A target surface that combines an exposed strand with helices poses a double chemical problem: a binder must satisfy polar backbone groups while fitting side chains against greasy and charged neighbors. Here the target is a PqqD family protein from Bacillota, possibly a single domain of it, and the binder is a nanobody. All structures and binding outcomes below are computed, not measured.

Target sequence: MFMKIKEGFVRRNVGGSEVVVAVGKASVEFNAMINLNSTGAFIWSLLEKQADEKEIVDAMAEKYGIDTELASRDVRAFLEKARSAGVIEE

Starting nanobody: QVQLVETGGGLVQPGGSLKLSCAASGSSISGYNVGWYRQAPGKQRELVATMSSGGGIYSEDSVKGRFTISRDNAKNTVYLQMNSLKPEDTAVYYCNAWSEGMLGLDYWGQGTQVTVSS

Folding the sequences together gives this model.
Amino acid sequence: MFMKIKEGFVRRNVGGSEVVVAVGKASVEFNAMINLNSTGAFIWSLLEKQADEKEIVDAMAEKYGIDTELASRDVRAFLEKARSAGVIEE
Amino acid sequence: QVQLVETGGGLVQPGGSLKLSCAASGSSISGYNVGWYRQAPGKQRELVATMSSGGGIYSEDSVKGRFTISRDNAKNTVYLQMNSLKPEDTAVYYCNAWSEGMLGLDYWGQGTQVTVSS
């Protein structure tokens, strides 16, 4: 299943931290500030260009030098939270 | 998404007590850190007390021993018991719930006014 960040979410780098804010129509329905650590920002960047879970897991495993089982757990945790927050289009 | 609504503010005499409530809706806050902040006119918002998702509590020195943060996960509600109130405690009190990690979400309520005057 291919996934993408919904329109209207814009990344800002503030003092070395990645923050995401809703703009335009998205700002009417989304009230949270989003903070991404470096790992989360990496996953977010892949989702800005559309990706399926396997692509994200493979990219994570390669970037961080970790096995795919560990990468899969982190990616699934991220996606569950992102879906729950309503920022993912599938 | 989580929405936070504070209630329980009002006018109270010095030495009095108030209990603030922060009702959360949309999703459970049991996995969130929660906190109370306050902002007096002309001042920056300042931390009052927090409770981590694991139950650890922190309170600022100016309110320690007088204010107690608590939560009831079954009611999806955060509380601030305020005792021995002083005029210096006058402020708008805000509820905050936030998560950390790869994707952190940070929610705020609209605030409730507490006024302590003789």

Numbering runs sequentially along each chain, without an antibody scheme. The nanobody's CDR3 loop lies along the target's strand, Met33 to Leu36, and reaches the helix bearing Phe78 and Lys81. Each mutant is compared with the parent sequence, the best design up to that point.

## Mutant 1: S99N and L103V

For predicted binding, is the S99N, L103V mutant an upgrade or a downgrade?

Result: A large downgrade. In the parent's CDR3, Ser99 hydrogen-bonds to target Lys81, and Leu103 nestles among target Ile34, Leu36, Phe78, Lys81 and Ala82. The mutant has no reliable docked structure, and this pairing alone cannot show which swap is responsible.

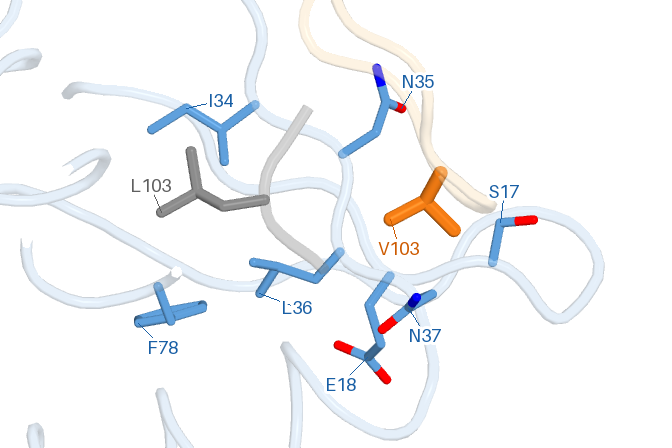
L103V laid onto the parent's pose near target Ile34, Leu36 and Phe78, with the old side chain gray, the new one orange and target residues blue. Dashes in these pictures mark polar contacts in a single prediction; some don't hold up in repeat predictions, and the text doesn't count them.

## Mutant 2: L103V

Is modelled binding worse or better with L103V alone?

Result: Far worse. This swap is enough to leave the docking uncertain. Valine is shorter than leucine and branches next to the backbone, so it probably fills the target's hydrophobic pocket poorly.

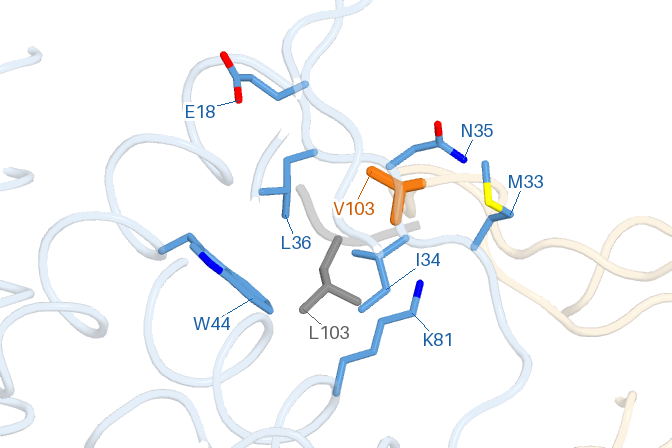
L103V laid onto the parent's pose, with target Ile34, Leu36, Trp44 and Lys81.

## Mutant 3: L103E

Is L103E predicted to be affinity-enhancing, affinity-reducing or neutral?

Result: Strongly affinity-reducing. No dependable binding arrangement emerges. Although target Lys81 is nearby, burying a carboxylate beside target Ile34, Leu36 and Phe78 likely costs more than any charge attraction repays.

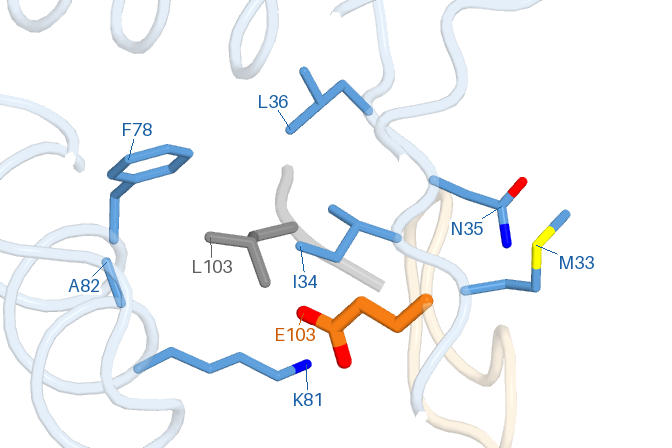
L103E laid onto the parent's pose, with target Ile34, Leu36, Phe78 and Lys81.

## Mutant 4: M102L and L105M

Do M102L and L105M together upgrade or downgrade computed binding?

Result: A large downgrade. In the parent's CDR3, Met102 rests against target Asn37, Thr39, Asp74 and Phe78, and Leu105 against target Lys81 and Ala85. Both swaps stay hydrophobic, yet the mutant cannot be placed with confidence. Shape may matter, though neither swap is isolated.

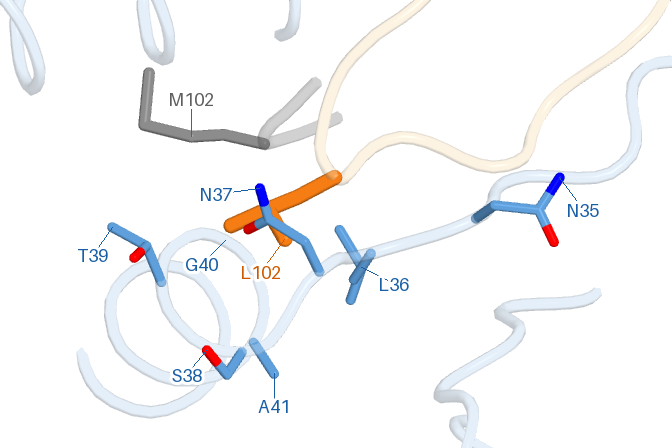
M102L laid onto the parent's pose, with target Asn37, Thr39 and Gly40.

## Mutant 5: M102V

Is predicted binding worse or better with M102V?

Result: Much worse. Besides its side-chain packing, binder Met102 forms a backbone hydrogen bond with target Asn37. With valine the docking is uncertain, perhaps because this stubby residue cannot span the distance to target Asp74 and Phe78.

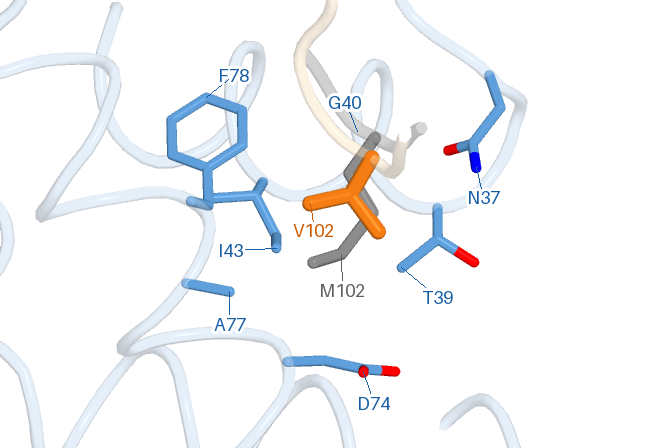
M102V with target Asn37, Thr39, Asp74 and Phe78.

## Mutant 6: G104Y

Is G104Y expected to enhance affinity, reduce it or be neutral?

Result: Affinity-reducing. Binder Gly104, in CDR3, pairs backbone to backbone with target Asn35. Tyrosine yields no trustworthy complex, suggesting that this stretch needs glycine's compactness or its freedom of backbone angles.

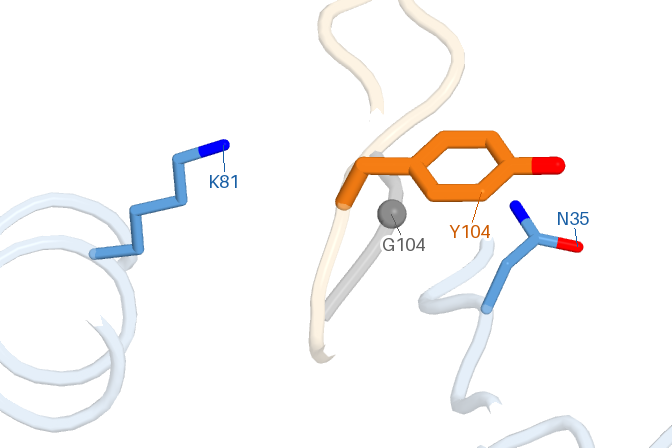
G104Y with target Asn35 and Lys81.

## Mutant 7: L103M

For modelled binding, is L103M an upgrade or a downgrade?

Result: An upgrade. Methionine keeps leucine's pocket contacts and its backbone hydrogen bond to target Lys81, and also reaches target Trp44. A long, flexible, unbranched chain plausibly conforms better to the pocket. This mutant becomes the parent sequence.

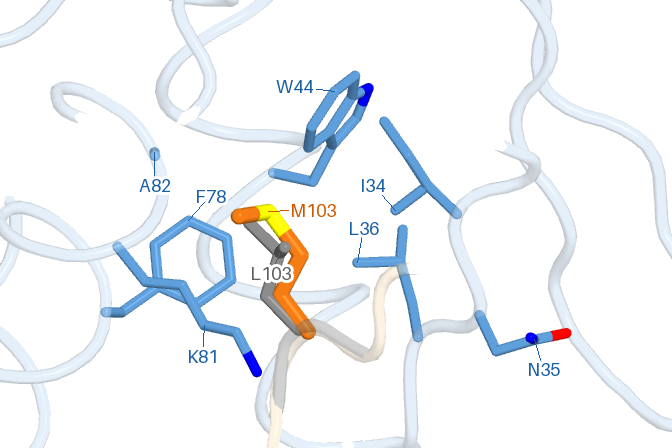
L103M with target Ile34, Leu36, Trp44 and Phe78.

## Mutant 8: G104S

Is computed binding worse or better with G104S?

Result: Far worse. The backbone bond to target Asn35 survives, while binder Leu105 picks up target Ile34 and binder Asp106 stops packing against target Met33. These modest changes hardly explain so large a drop; even a small side chain may strain the loop.

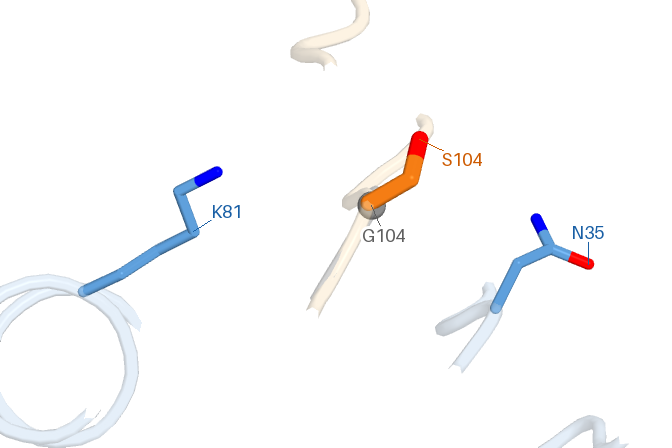
G104S with target Asn35 and Lys81.

## Mutant 9: M102Y

Is M102Y predicted to be affinity-enhancing, affinity-reducing or neutral?

Result: Affinity-reducing. Tyrosine keeps the backbone bond to target Asn37 and adds a hydrogen bond to target Asp74, while binder Gln1 gains a backbone bond with target Ser84. However, packing against Asn37 disappears, as does the link from binder Ser99 to target Lys81. The rigid ring may fit less well than methionine.

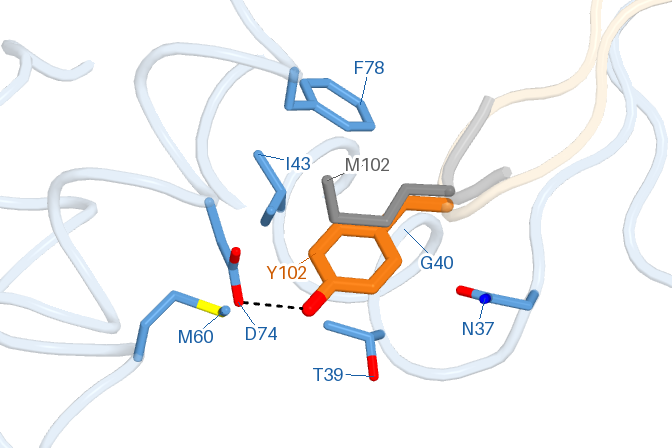
M102Y with target Asn37, Thr39, Asp74 and Phe78.

## Mutant 10: G101L

Does G101L upgrade or downgrade expected binding?

Result: A large downgrade. Gly101 in the parent's CDR3 only grazes target Asn37, yet leucine leaves no credible docked structure. Direct contacts do not account for this; glycine may let the loop turn so that binder Met102 and Met103 can settle.

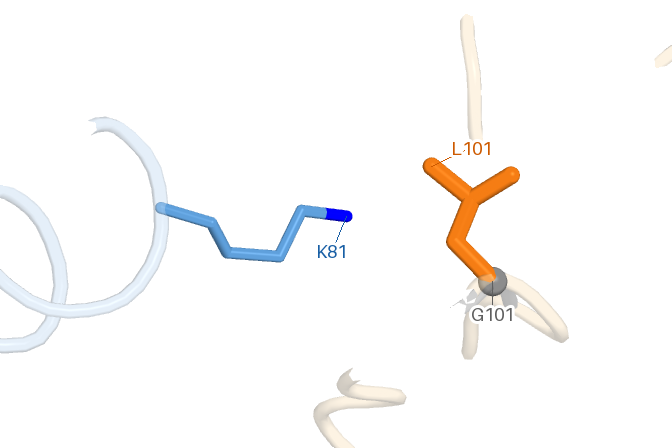
G101L with target Lys81.

## Mutant 11: E100D and M103F

Is predicted binding worse or better with E100D and M103F?

Result: Neither; about unchanged. Binder Phe103 reaches target Ala85 and Val87 but gives up target Leu36. Binder positions 99, 100 and 103 lose their hydrogen bonds to target Lys81, Leu105 loses its packing there, and Met102 loses its backbone bond with target Asn37. The ring's wider coverage may offset these losses, but the swaps cannot be separated. The parent stays.

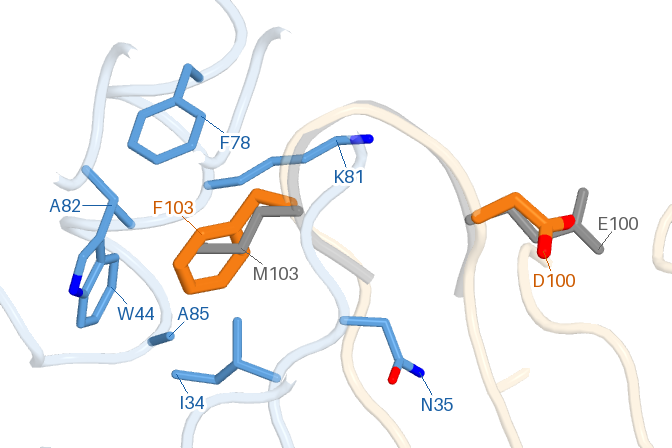
M103F and E100D with target Ile34, Trp44, Phe78, Lys81 and Ala85.

## Mutant 12: E100T

Is E100T modelled as affinity-enhancing, affinity-reducing or neutral?

Result: Affinity-reducing. Glutamate and threonine at this CDR3 position make the same backbone hydrogen bond to target Lys81, so contacts offer no explanation. Losing a negative charge near that lysine is one possibility.

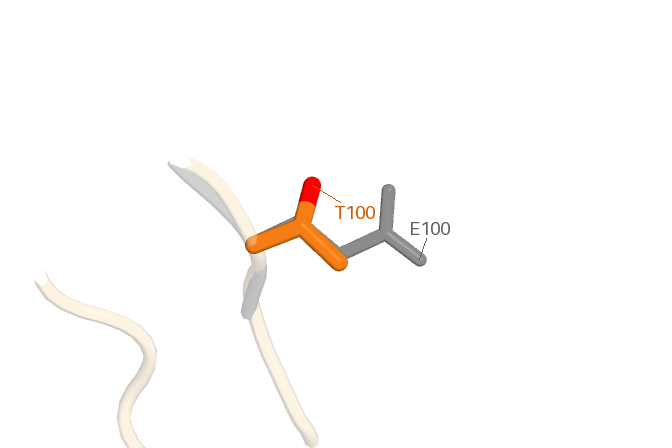
E100T, with no target residue close enough to be drawn.

## Mutant 13: M103I

For computed binding, is M103I an upgrade or a downgrade?

Result: A downgrade. Isoleucine touches the same pocket residues as methionine, including target Trp44, so reaching that ring is not sufficient. Its backbone bond to target Lys81 is lost, along with the bond from binder Ser99. As with valine, branching beside the backbone may hinder the fit.

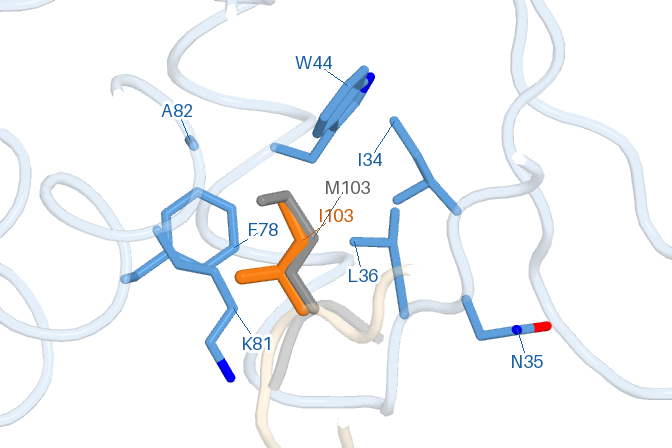
M103I with target Ile34, Leu36, Trp44 and Lys81.

## Mutant 14: G104N

Is expected binding worse or better with G104N?

Result: Much worse. Where binder Gly104 pairs with target Asn35, asparagine gives no settled docking. Asparagine can often adopt glycine-like backbone angles, so its showing here hints that room for a side chain is also limited.

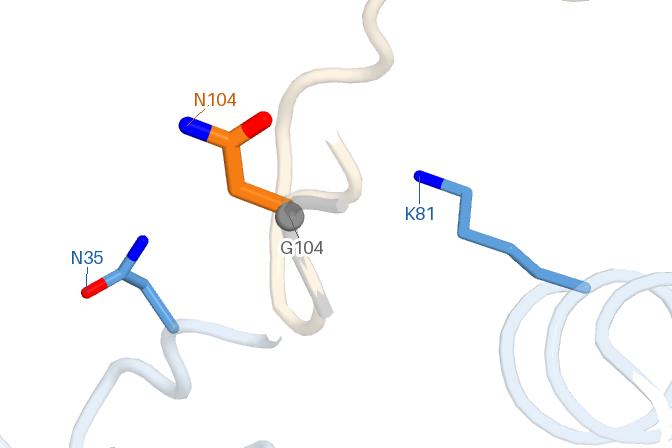
G104N with target Asn35 and Lys81.

## Mutant 15: M102P and G104A

Are M102P and G104A together predicted to enhance affinity, reduce it or be neutral?

Result: Strongly affinity-reducing. Backbone bonds to target Asn35 and Asn37 persist, but binder Pro102 packs only against target Phe78. Binder Val2 and Tyr107 lose target Asn31, while binder Gln1 gains target Ser84 and Leu105 gains target Ile34. Thinner packing at 102, the lost glycine or both could be responsible.

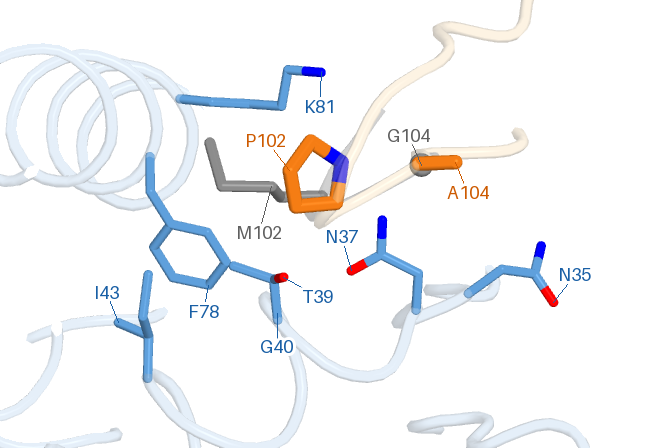
M102P and G104A with target Asn35, Asn37, Thr39 and Phe78.

## Mutant 16: D106E

For predicted binding, is D106E an upgrade or a downgrade?

Result: An upgrade. This CDR3 residue keeps its backbone pairing with target Met33 and trades packing on that methionine for a hydrogen bond to target Asn35. Glutamate's extra methylene probably brings the carboxylate within reach of the amide. The parent sequence now carries L103M and D106E.

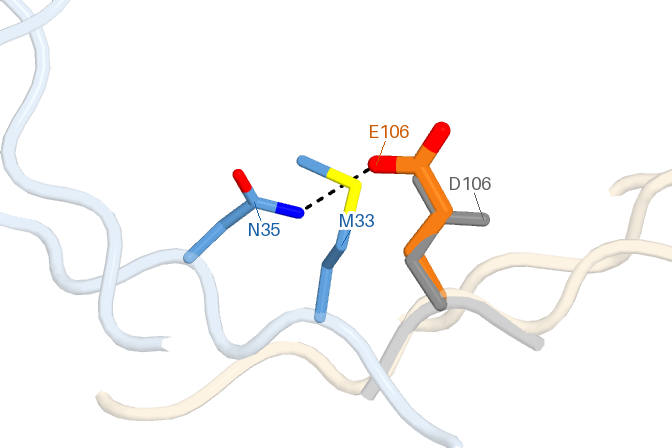
D106E with target Met33 and Asn35.

## Mutant 17: Y107P

Is modelled binding worse or better with Y107P?

Result: Far worse. Tyr107, at the end of CDR3, lies against target Asn31 and Ala32, which proline scarcely meets. The nanobody shifts: its framework residues Tyr37, Gln44 and Leu47 meet target Met33, Val23 and Val14, while its Gln1, Val2 and Ser99 lose contacts with target Phe30, Asn31 and Lys81, respectively. Losing the ring and constraining the backbone could both contribute.

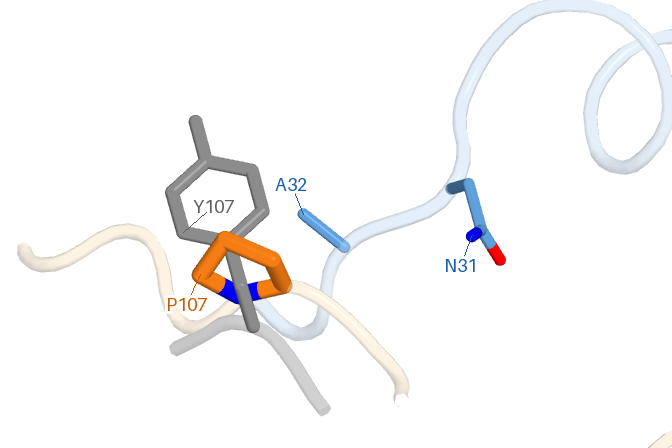
Y107P with target Asn31 and Ala32.

## Mutant 18: G56T and S99D

Are G56T and S99D together computed to be affinity-enhancing, affinity-reducing or neutral?

Result: Affinity-enhancing. Binder Asp99 replaces serine's hydrogen bond to target Lys81 with a salt bridge, and binder Gly101 gains a backbone bond to target Asn37. Position 56, in CDR2, has no lasting target contact before or after. Charge pairing is the likelier cause, though neither swap is tested alone. Both are carried forward.

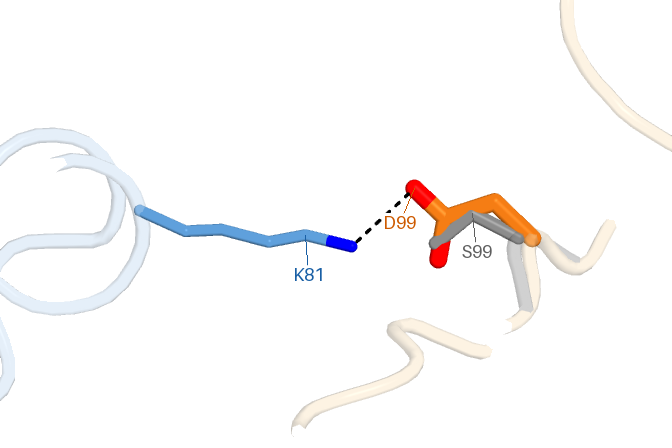
S99D with target Lys81.

## What this target wants

The best design carries G56T, S99D, L103M and D106E, and is predicted to bind far better than the starting nanobody, with a confidently modelled interface.

Final nanobody: QVQLVETGGGLVQPGGSLKLSCAASGSSISGYNVGWYRQAPGKQRELVATMSSGGTIYSEDSVKGRFTISRDNAKNTVYLQMNSLKPEDTAVYYCNAWDEGMMGLEYWGQGTQVTVSS

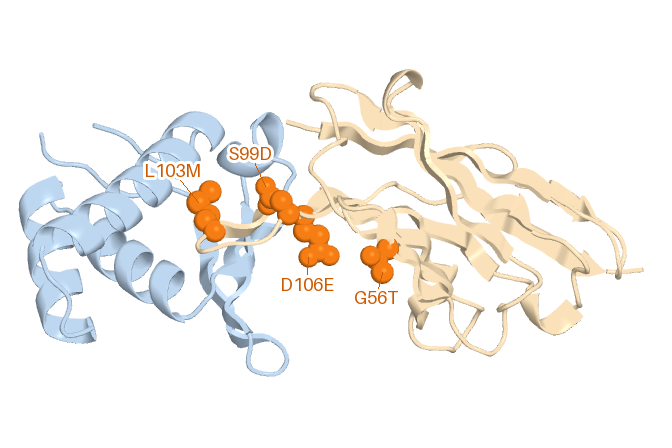
The final complex, target pale blue and binder pale orange, with side chains that differ from the start as orange spheres.

The predictions favor a CDR3 whose backbone pairs with target Met33, Asn35 and Asn37, anchored by flexible hydrophobic side chains. Binder Met102 covers target Thr39, Asp74 and Phe78, while Met103 fills the pocket of target Ile34, Leu36, Phe78 and Ala82. Phenylalanine may be tolerated at 103, on the evidence of a double swap.

Around this core, they favor acidic binder residues: Glu106 to reach target Asn35, Glu100 over threonine, and probably Asp99 opposite target Lys81. Binder Tyr107 and the N-terminus hold the target loop around Asn31, and Leu105 rests against target Lys81.

They disfavor replacing binder Gly101 or Gly104, valine or tyrosine at 102, glutamate or a beta-branched residue at 103, and proline at 107.